The target is a DUF211 domain-containing protein from Ignicoccus.

Target sequence: MGKIKRLLLDTLKPLKGLSIIDIAKEIVDMEGLGRVTIKVDEMDVETVTLSIIVEGDDIDFEKLKAALEERGVVIHSIDEVTAEKE

Starting nanobody, numbered sequentially rather than by an antibody scheme: QVQLAESGGGLVQAGGSLRLSCAASGRTFSLLHMGWFRQAPGKERDFVAGIILAGSLTYYADSVKGRFTITRDNYKNTLYLQMDSLKPEDTAVYYCKGLYKDSSGRNYLTVWGQGTLVTVSS

The predicted pose of the binder on its target:
């Protein structure tokens, strides 16, 4: 079965809350991840849109989604997926 | 492309409850975020409560946390604000706000409703 190596996520976050610096540090410590890149795309009155690139050896999307949501980051689309053979 | 219409405002005594509704129409599937804001006479428009729709993530201004509840009915495309334990300082025009992507998927657009007045008497 193939393994997910990279995801590009389009996300929303409340303006108030955990900083993107702290989010990146905490998420990258998850098992199977090696790099997290966060770019602020736009700011609305009380929200910020973020592009998030997650790279790793075998990304568990459902665990990643839950971990992001715990930190106030909600995925609204998956824009790129890279998979490799085992 | 998205239109919002608020209803449910009125006069209520302190300690009472009121539920506001915000009906969304048009390209409602493109909505990413909805929220409630309020503007008291002589003041700026302040954030009250928001929901990021994809994850149903709700969050609140400190002044209303524990008293107000934001919910959404996906089938009716309607956002609600349940306001309990109302205080005179909650008196304001309440506005519904939506954030959505346009048909190209490239631009974020903000839409506001016309507002509904809530008056809380002591």
């Amino acid at each position: 079965m193939g393994k997910i190596k990279r995801l590009l996520l389009d996300t929303l976050k409340p303006l108030k809350g955990l900083s993107i610096i702290d989010i990146a540090k905490e998420i990258v410590d998850m098992e199977g991840l090696g790099r997290v890149t966060i770019k602020v795309d736009e700011m609305d009155v009380e929200t910020v849109t973020l592009s998030i690139i997650v790279e790793g050896d075998d990304i568990d999307f459902e665990k990643l989604k839950a971990a992001l949501e715990e930190r106030g980051v909600v995925i609204h689309s998956i824009d790129e997926v890279t998979a490799e053979k085992e | 492309q998205v239109q919002l219409a608020e209803s449910g405002g009125g006069l209520v005594q302190a300690g009472g409850s009121l539920r506001l509704s915000c009906a969304a129409s048009g390209r409602t599937f493109s909505l990413l975020h909805m929220g409630w804001f309020r503007q008291a006479p002589g003041k700026e428009r302040d954030f009250v409560a928001g929901i990021i729709l994809a994850g149903s993530l709700t969050y609140y201004a400190d002044s209303v946390k524990g008293r107000f509840t934001i919910t959404r009915d996906n089938y009716k495309n309607t956002l609600y604000l349940q306001m309990d334990s109302l205080k005179p300082e909650d008196t304001a025009v309440y506005y519904c706000k939506g954030l959505y992507k346009d048909s190209s998927g490239r631009n974020y657009l903000t839409v506001w409703g016309q507002g509904t007045l809530v008056t809380v008497s002591s």

All structures and effects on binding described here are computed, not measured.

## Trial 1: T110D

T110D, in the binder's CDR3, is predicted to weaken binding. The original threonine hydrogen-bonds to target D44, whereas the aspartate variant cannot be placed on the target with confidence. Putting a negative charge beside another carboxylate probably turns an attraction into a repulsion.

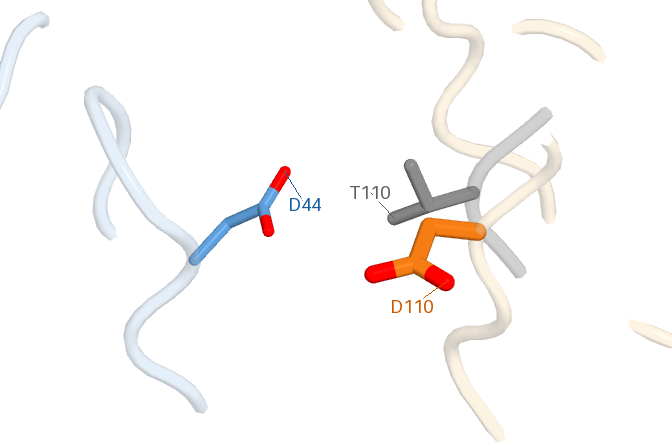
T110D near target D44, with the old side chain in gray, the new one in orange and target residues in blue. In every panel, a dashed line is a polar contact in that particular model; the text counts only contacts that most of the models share.

## Trial 2: G55N

The calculation strongly disfavors G55N in CDR2. The glycine only grazes target E69 and V74, and with asparagine no reliable pose emerges. Such slight contacts do not explain the result, though the loop may need glycine's backbone freedom or small size.

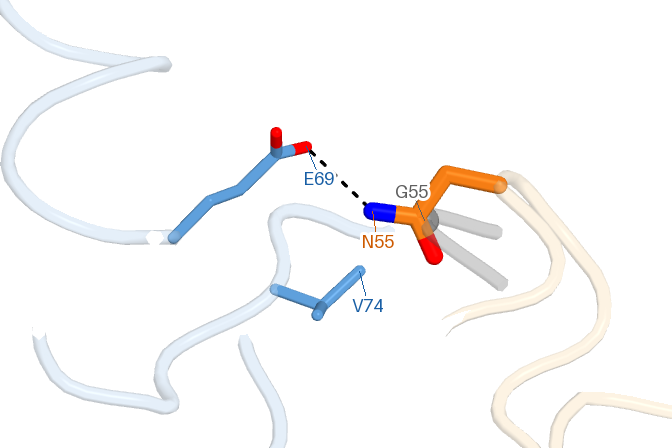
G55N with target E69 and V74.

## Trial 3: Y59R

With Y59R in CDR2, the nanobody is expected to be a weaker binder. The tyrosine rests against target P14, and the arginine variant has no dependable binding mode. Aromatic rings pair well with proline, and a flexible, charged chain is likely a poor substitute.

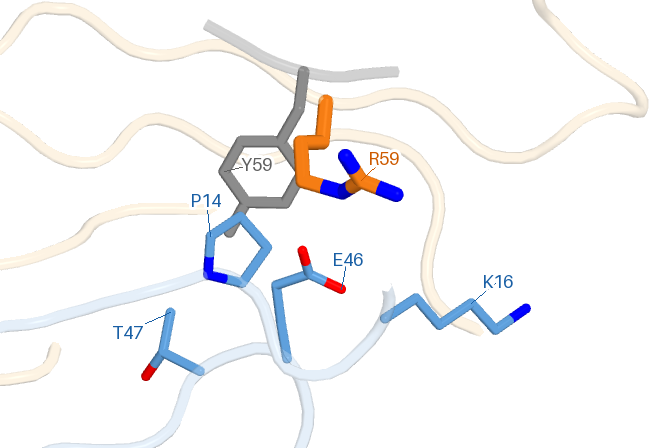
Y59R with target P14, K16, E46 and T47.

## Trial 4: L99H

L99H, in CDR3, ranks worse. The leucine lies against target D44, while histidine hydrogen-bonds to target E42 instead. Elsewhere, binder H33, Y59 and K97 gain contacts with target E46, but binder A54 loses touch with target H76 and binder Y108 loses its hydrogen bond to target D10. The interface seems to shift toward E46 at a net cost.

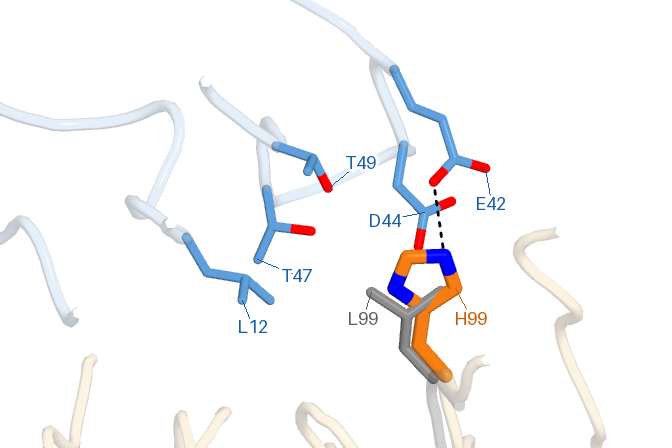
L99H with target L12, E42, D44, T47 and T49.

## Trial 5: A54L

A54L in CDR2 is predicted to diminish binding. Both alanine and leucine sit against target H76, so the contacts offer no clear reason. The larger side chain finds no new partner and may simply be harder to accommodate.

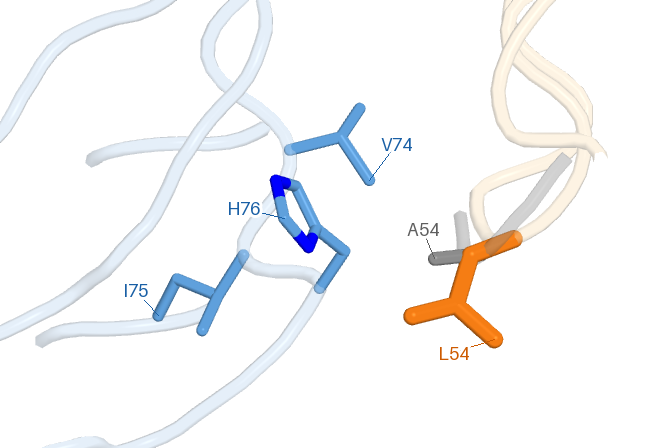
A54L with target V74, I75 and H76.

## Trial 6: Y59L

The CDR2 change Y59L is disfavored by the calculation. Without the tyrosine against target P14, the placement of the binder again becomes uncertain. Since neither leucine nor arginine stands in for it, the flat ring probably matters more than hydrophobicity or length alone.

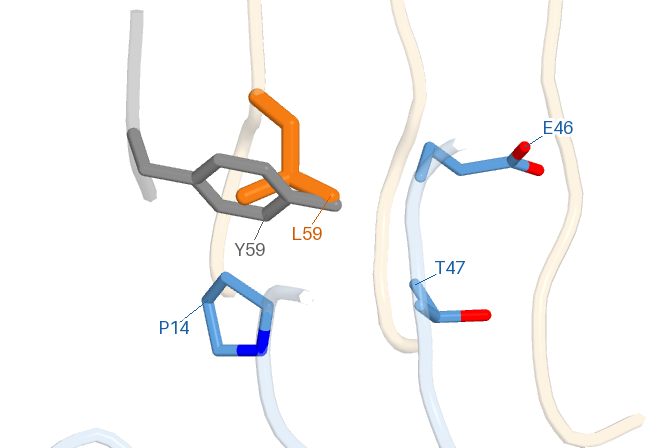
Y59L with target P14, E46 and T47.

## Trial 7: Y100R and N107D

Together, Y100R and N107D in CDR3 rank far worse. Neither original residue makes a lasting contact with the target, and the variant yields no trustworthy complex, so the contacts leave the result unexplained. An altered loop shape is possible, but neither change can be singled out.

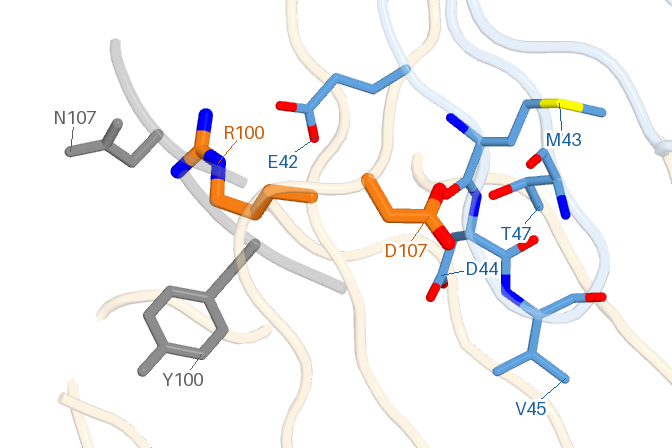
Y100R and N107D, overlaid on the earlier design's pose, with target E42, D44, V45 and T47.

## Trial 8: L99I

L99I in CDR3 is predicted to weaken binding sharply. The leucine lies against target D44, and its isomer leaves the complex poorly defined. Isoleucine is similarly hydrophobic but branches closer to the backbone. Taken with L99H, this suggests that the position depends on leucine's particular shape.

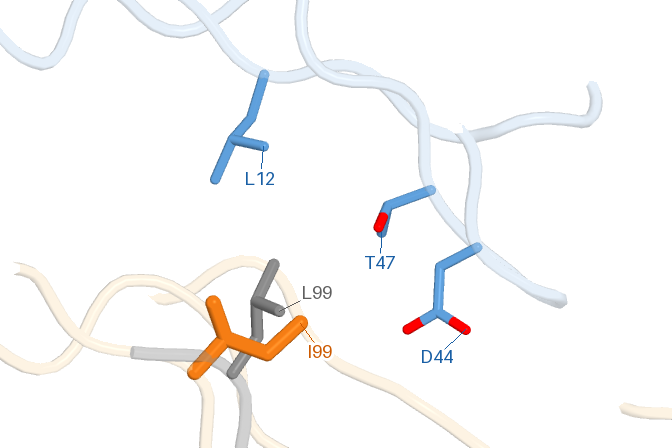
L99I with target L12, D44 and T47.

## Trial 9: H33K and Y100R

H33K in CDR1, combined with Y100R in CDR3, is predicted to strengthen binding. Both changes are carried forward, and the starting nanobody gives way to this variant as the best design so far.

The histidine only rests against target T47. Lysine forms salt bridges with target D44 and E46, lies along E46 and T47, and hydrogen-bonds to T47. Binder Y59 also gains contact with E46 and T47, including a hydrogen bond to E46, while binder Y108 loses its hydrogen bond to target D10. Position 100 has no persistent target contact before or after. A positive charge at the target's acidic loop is a plausible source of the gain, although this trial cannot separate the two changes.

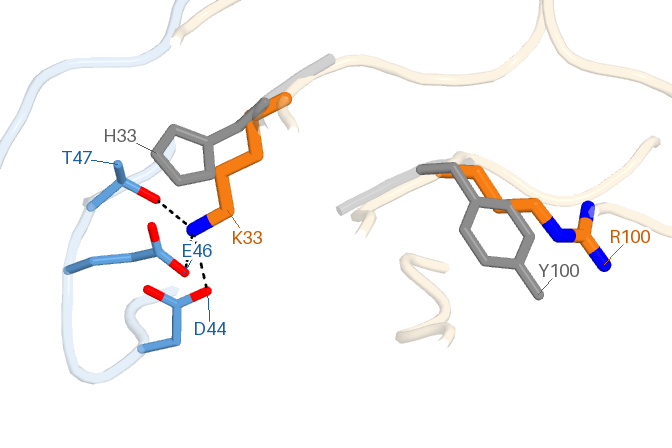
H33K and Y100R with target D44, E46 and T47.

## Trial 10: G50K and I52V

The CDR2 pair G50K and I52V ranks far worse than the best design so far. The glycine just brushes target E46, while the isoleucine nestles against target L12, K13, P14 and V74. The variant has no convincing pose. Lysine may lack room despite the nearby acid, or the shorter valine may underfill a largely hydrophobic patch, or both.

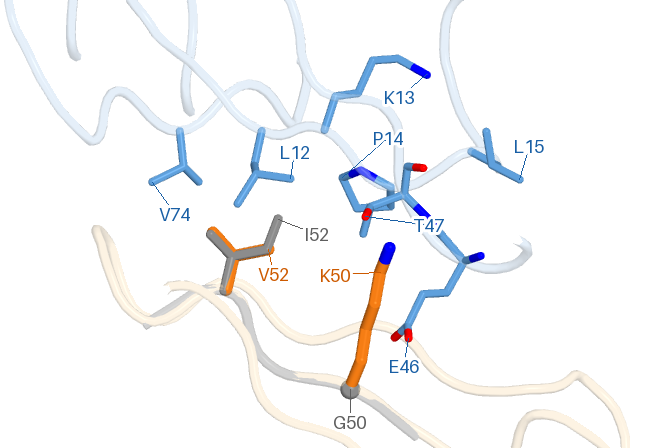
G50K and I52V, overlaid on the earlier design's pose, with target L12, K13, P14, E46 and V74.

## Trial 11: K33R

K33R in CDR1 is expected to give a weaker binder. Arginine keeps lysine's salt bridges to target D44 and E46 and its hydrogen bond to target T47. Binder I52 gains contact with T47, but binder K97 loses its salt bridge to D44. The bulkier guanidinium group may hinder K97 from sharing the acidic loop, so positive charge alone appears insufficient.

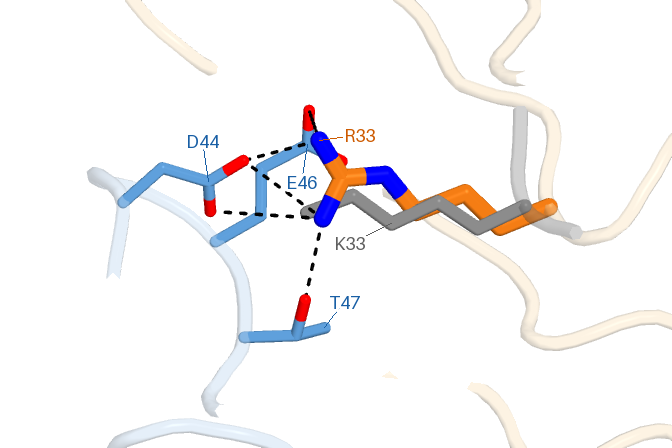
K33R with target D44, E46 and T47.

## Trial 12: G50L and Y108W

Combining G50L in CDR2 with Y108W in CDR3 is strongly disfavored by the calculation. The glycine makes only marginal contact with target E46, and the tyrosine lies against target E42 and T49. With both enlarged, the binder cannot be positioned reliably. Crowding is a reasonable guess, but it could arise at either site.

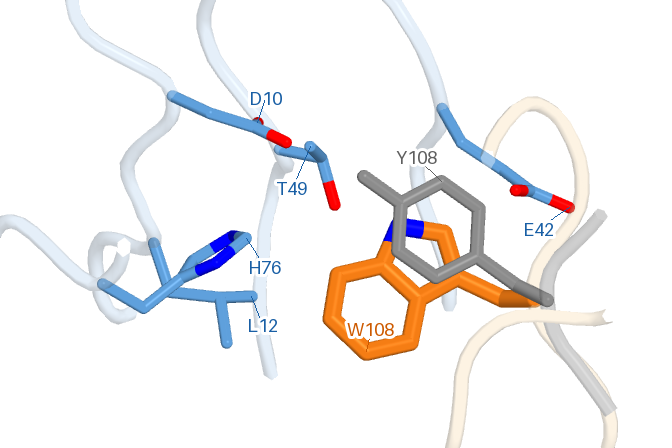
Y108W, overlaid on the earlier design's pose, with target D10, L12, E42, T49 and H76.

## Trial 13: Y108R

Y108R in CDR3 is predicted to boost binding, and it joins the best design so far. The tyrosine leans on target E42 and T49. Arginine gives up E42, stays against T49, hydrogen-bonds to it and forms a salt bridge with target D10. Its long, positively charged side chain seems well suited to these acidic and polar strand residues.

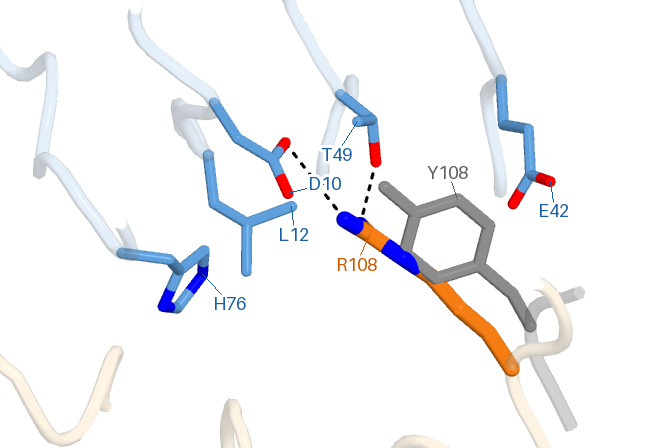
Y108R with target D10, L12, E42, T49 and H76.

## Trial 14: I52V and Y59Q

Made together in CDR2, I52V and Y59Q are predicted to diminish binding greatly. The isoleucine covers target L12, K13, P14 and V74. The tyrosine touches target P14, E46 and T47 and hydrogen-bonds to E46. The variant's binding mode is left unresolved. Both changes remove nonpolar surface around P14, which may be the cause, though their shares are unknown.

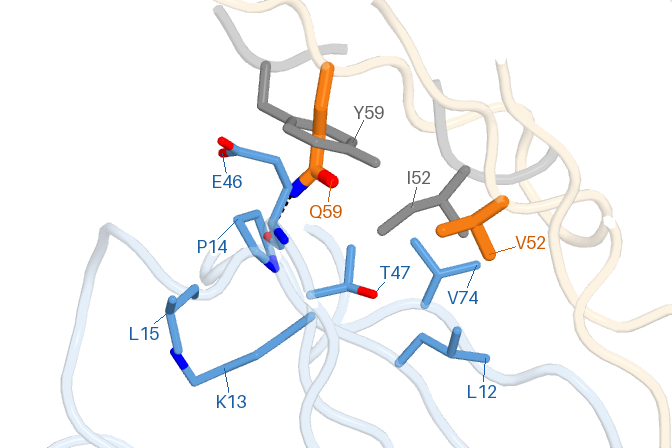
I52V and Y59Q with target L12, K13, P14, E46, T47 and V74.

## Trial 15: T110N

T110N in CDR3 ranks better and is kept in the best design so far. By this stage the threonine no longer holds its early hydrogen bond to target D44, and asparagine makes no consistent target contact either. The contacts therefore do not account for the gain. Asparagine avoids the negative charge of the aspartate tried earlier and may help indirectly through loop shape.

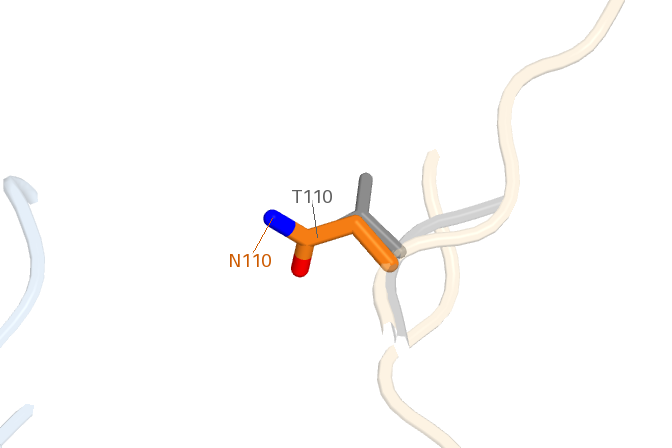
T110N, with no target residue close enough to be drawn.

## Trial 16: R108Y

The CDR3 reversion R108Y is predicted to weaken binding. Arginine's salt bridge with target D10 gives way to a tyrosine hydrogen bond to the same residue, along with contact with target E42 and T49. Tyrosine touches more of the target yet ranks lower, which supports the idea that the charge pair is what counts here.

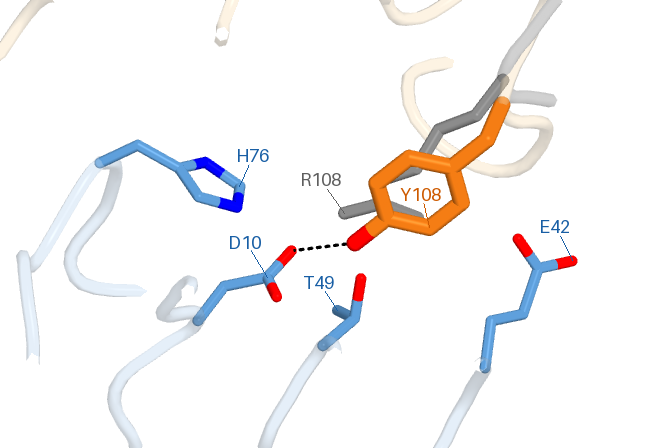
R108Y with target D10, E42, T49 and H76.

## Trial 17: K33E

K33E in CDR1 is expected to make a much weaker binder. Lysine bridges target D44 and E46 and hydrogen-bonds to target T47, whereas the glutamate variant settles into no credible pose. Reversing the charge probably replaces those attractions with repulsion from the acidic loop.

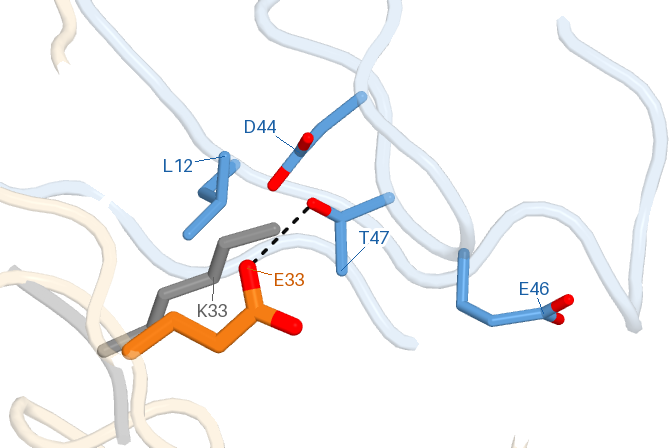
K33E with target L12, D44, E46 and T47.

## Trial 18: L57G and K101H

L57G in CDR2 plus K101H in CDR3 ranks far worse. The leucine lies across target P14, G72 and V74. The lysine, which forms a salt bridge with target D10 in the starting design, now only skims target D10, H76 and S77. The variant cannot be placed with any assurance. Losing leucine's hydrophobic cover is a plausible cause, but the lost positive charge may also contribute.

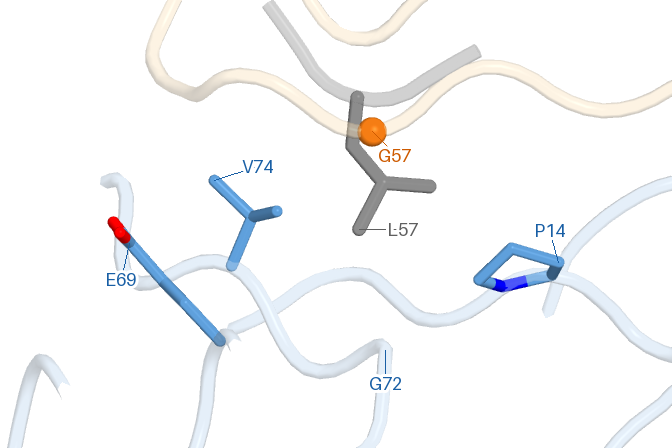
L57G, overlaid on the earlier design's pose, with target P14, E69, G72 and V74.

## The final design

The best design overall is the one from trial 15, carrying H33K, Y100R, Y108R and T110N. It ranks far better than the starting nanobody, and its interface is predicted with confidence.

Final sequence: QVQLAESGGGLVQAGGSLRLSCAASGRTFSLLKMGWFRQAPGKERDFVAGIILAGSLTYYADSVKGRFTITRDNYKNTLYLQMDSLKPEDTAVYYCKGLRKDSSGRNRLNVWGQGTLVTVSS

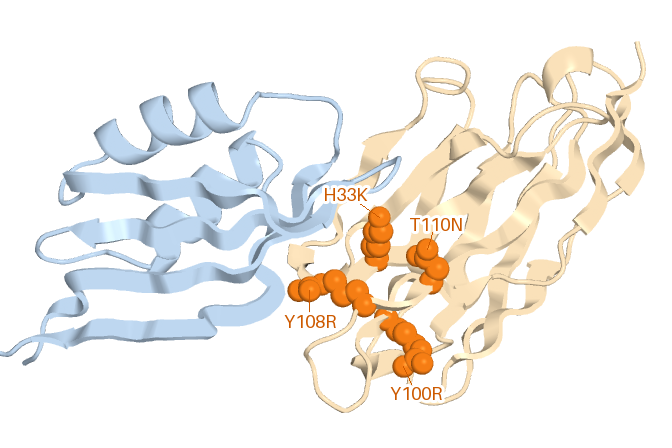
The whole final complex, with the target in pale blue, the binder in pale orange and the side chains that differ from the start as orange spheres.

## What this target wants

The predictions favor positive charges at specific acidic sites. Binder K33 and K97 both pair with target D44 and E46, and lysine is preferred over arginine at position 33. Binder R108 pairs with target D10 and is preferred over tyrosine.

They also favor keeping the mostly nonpolar CDR2 contacts. Binder I52 and L57 cover the patch around target P14 and V74, although both are changed only in pairs. Binder Y59 spans target P14, E46 and T47, and no replacement tried matches its aromatic ring. Binder L32 and the small A54 meet target H76. In the framework, binder F37 and F47 rest against the acidic loop and binder D62 pairs with target K16, but these positions are untested.

The calculations argue against acids at binder positions 33 and 110, larger side chains at 54 and 55, and histidine or isoleucine in place of L99. Enlarging G50 is also suspect, though it is never tried alone. Neutral asparagine is favored at 110 for reasons the contacts do not reveal, and the separate contribution of R100 remains unknown.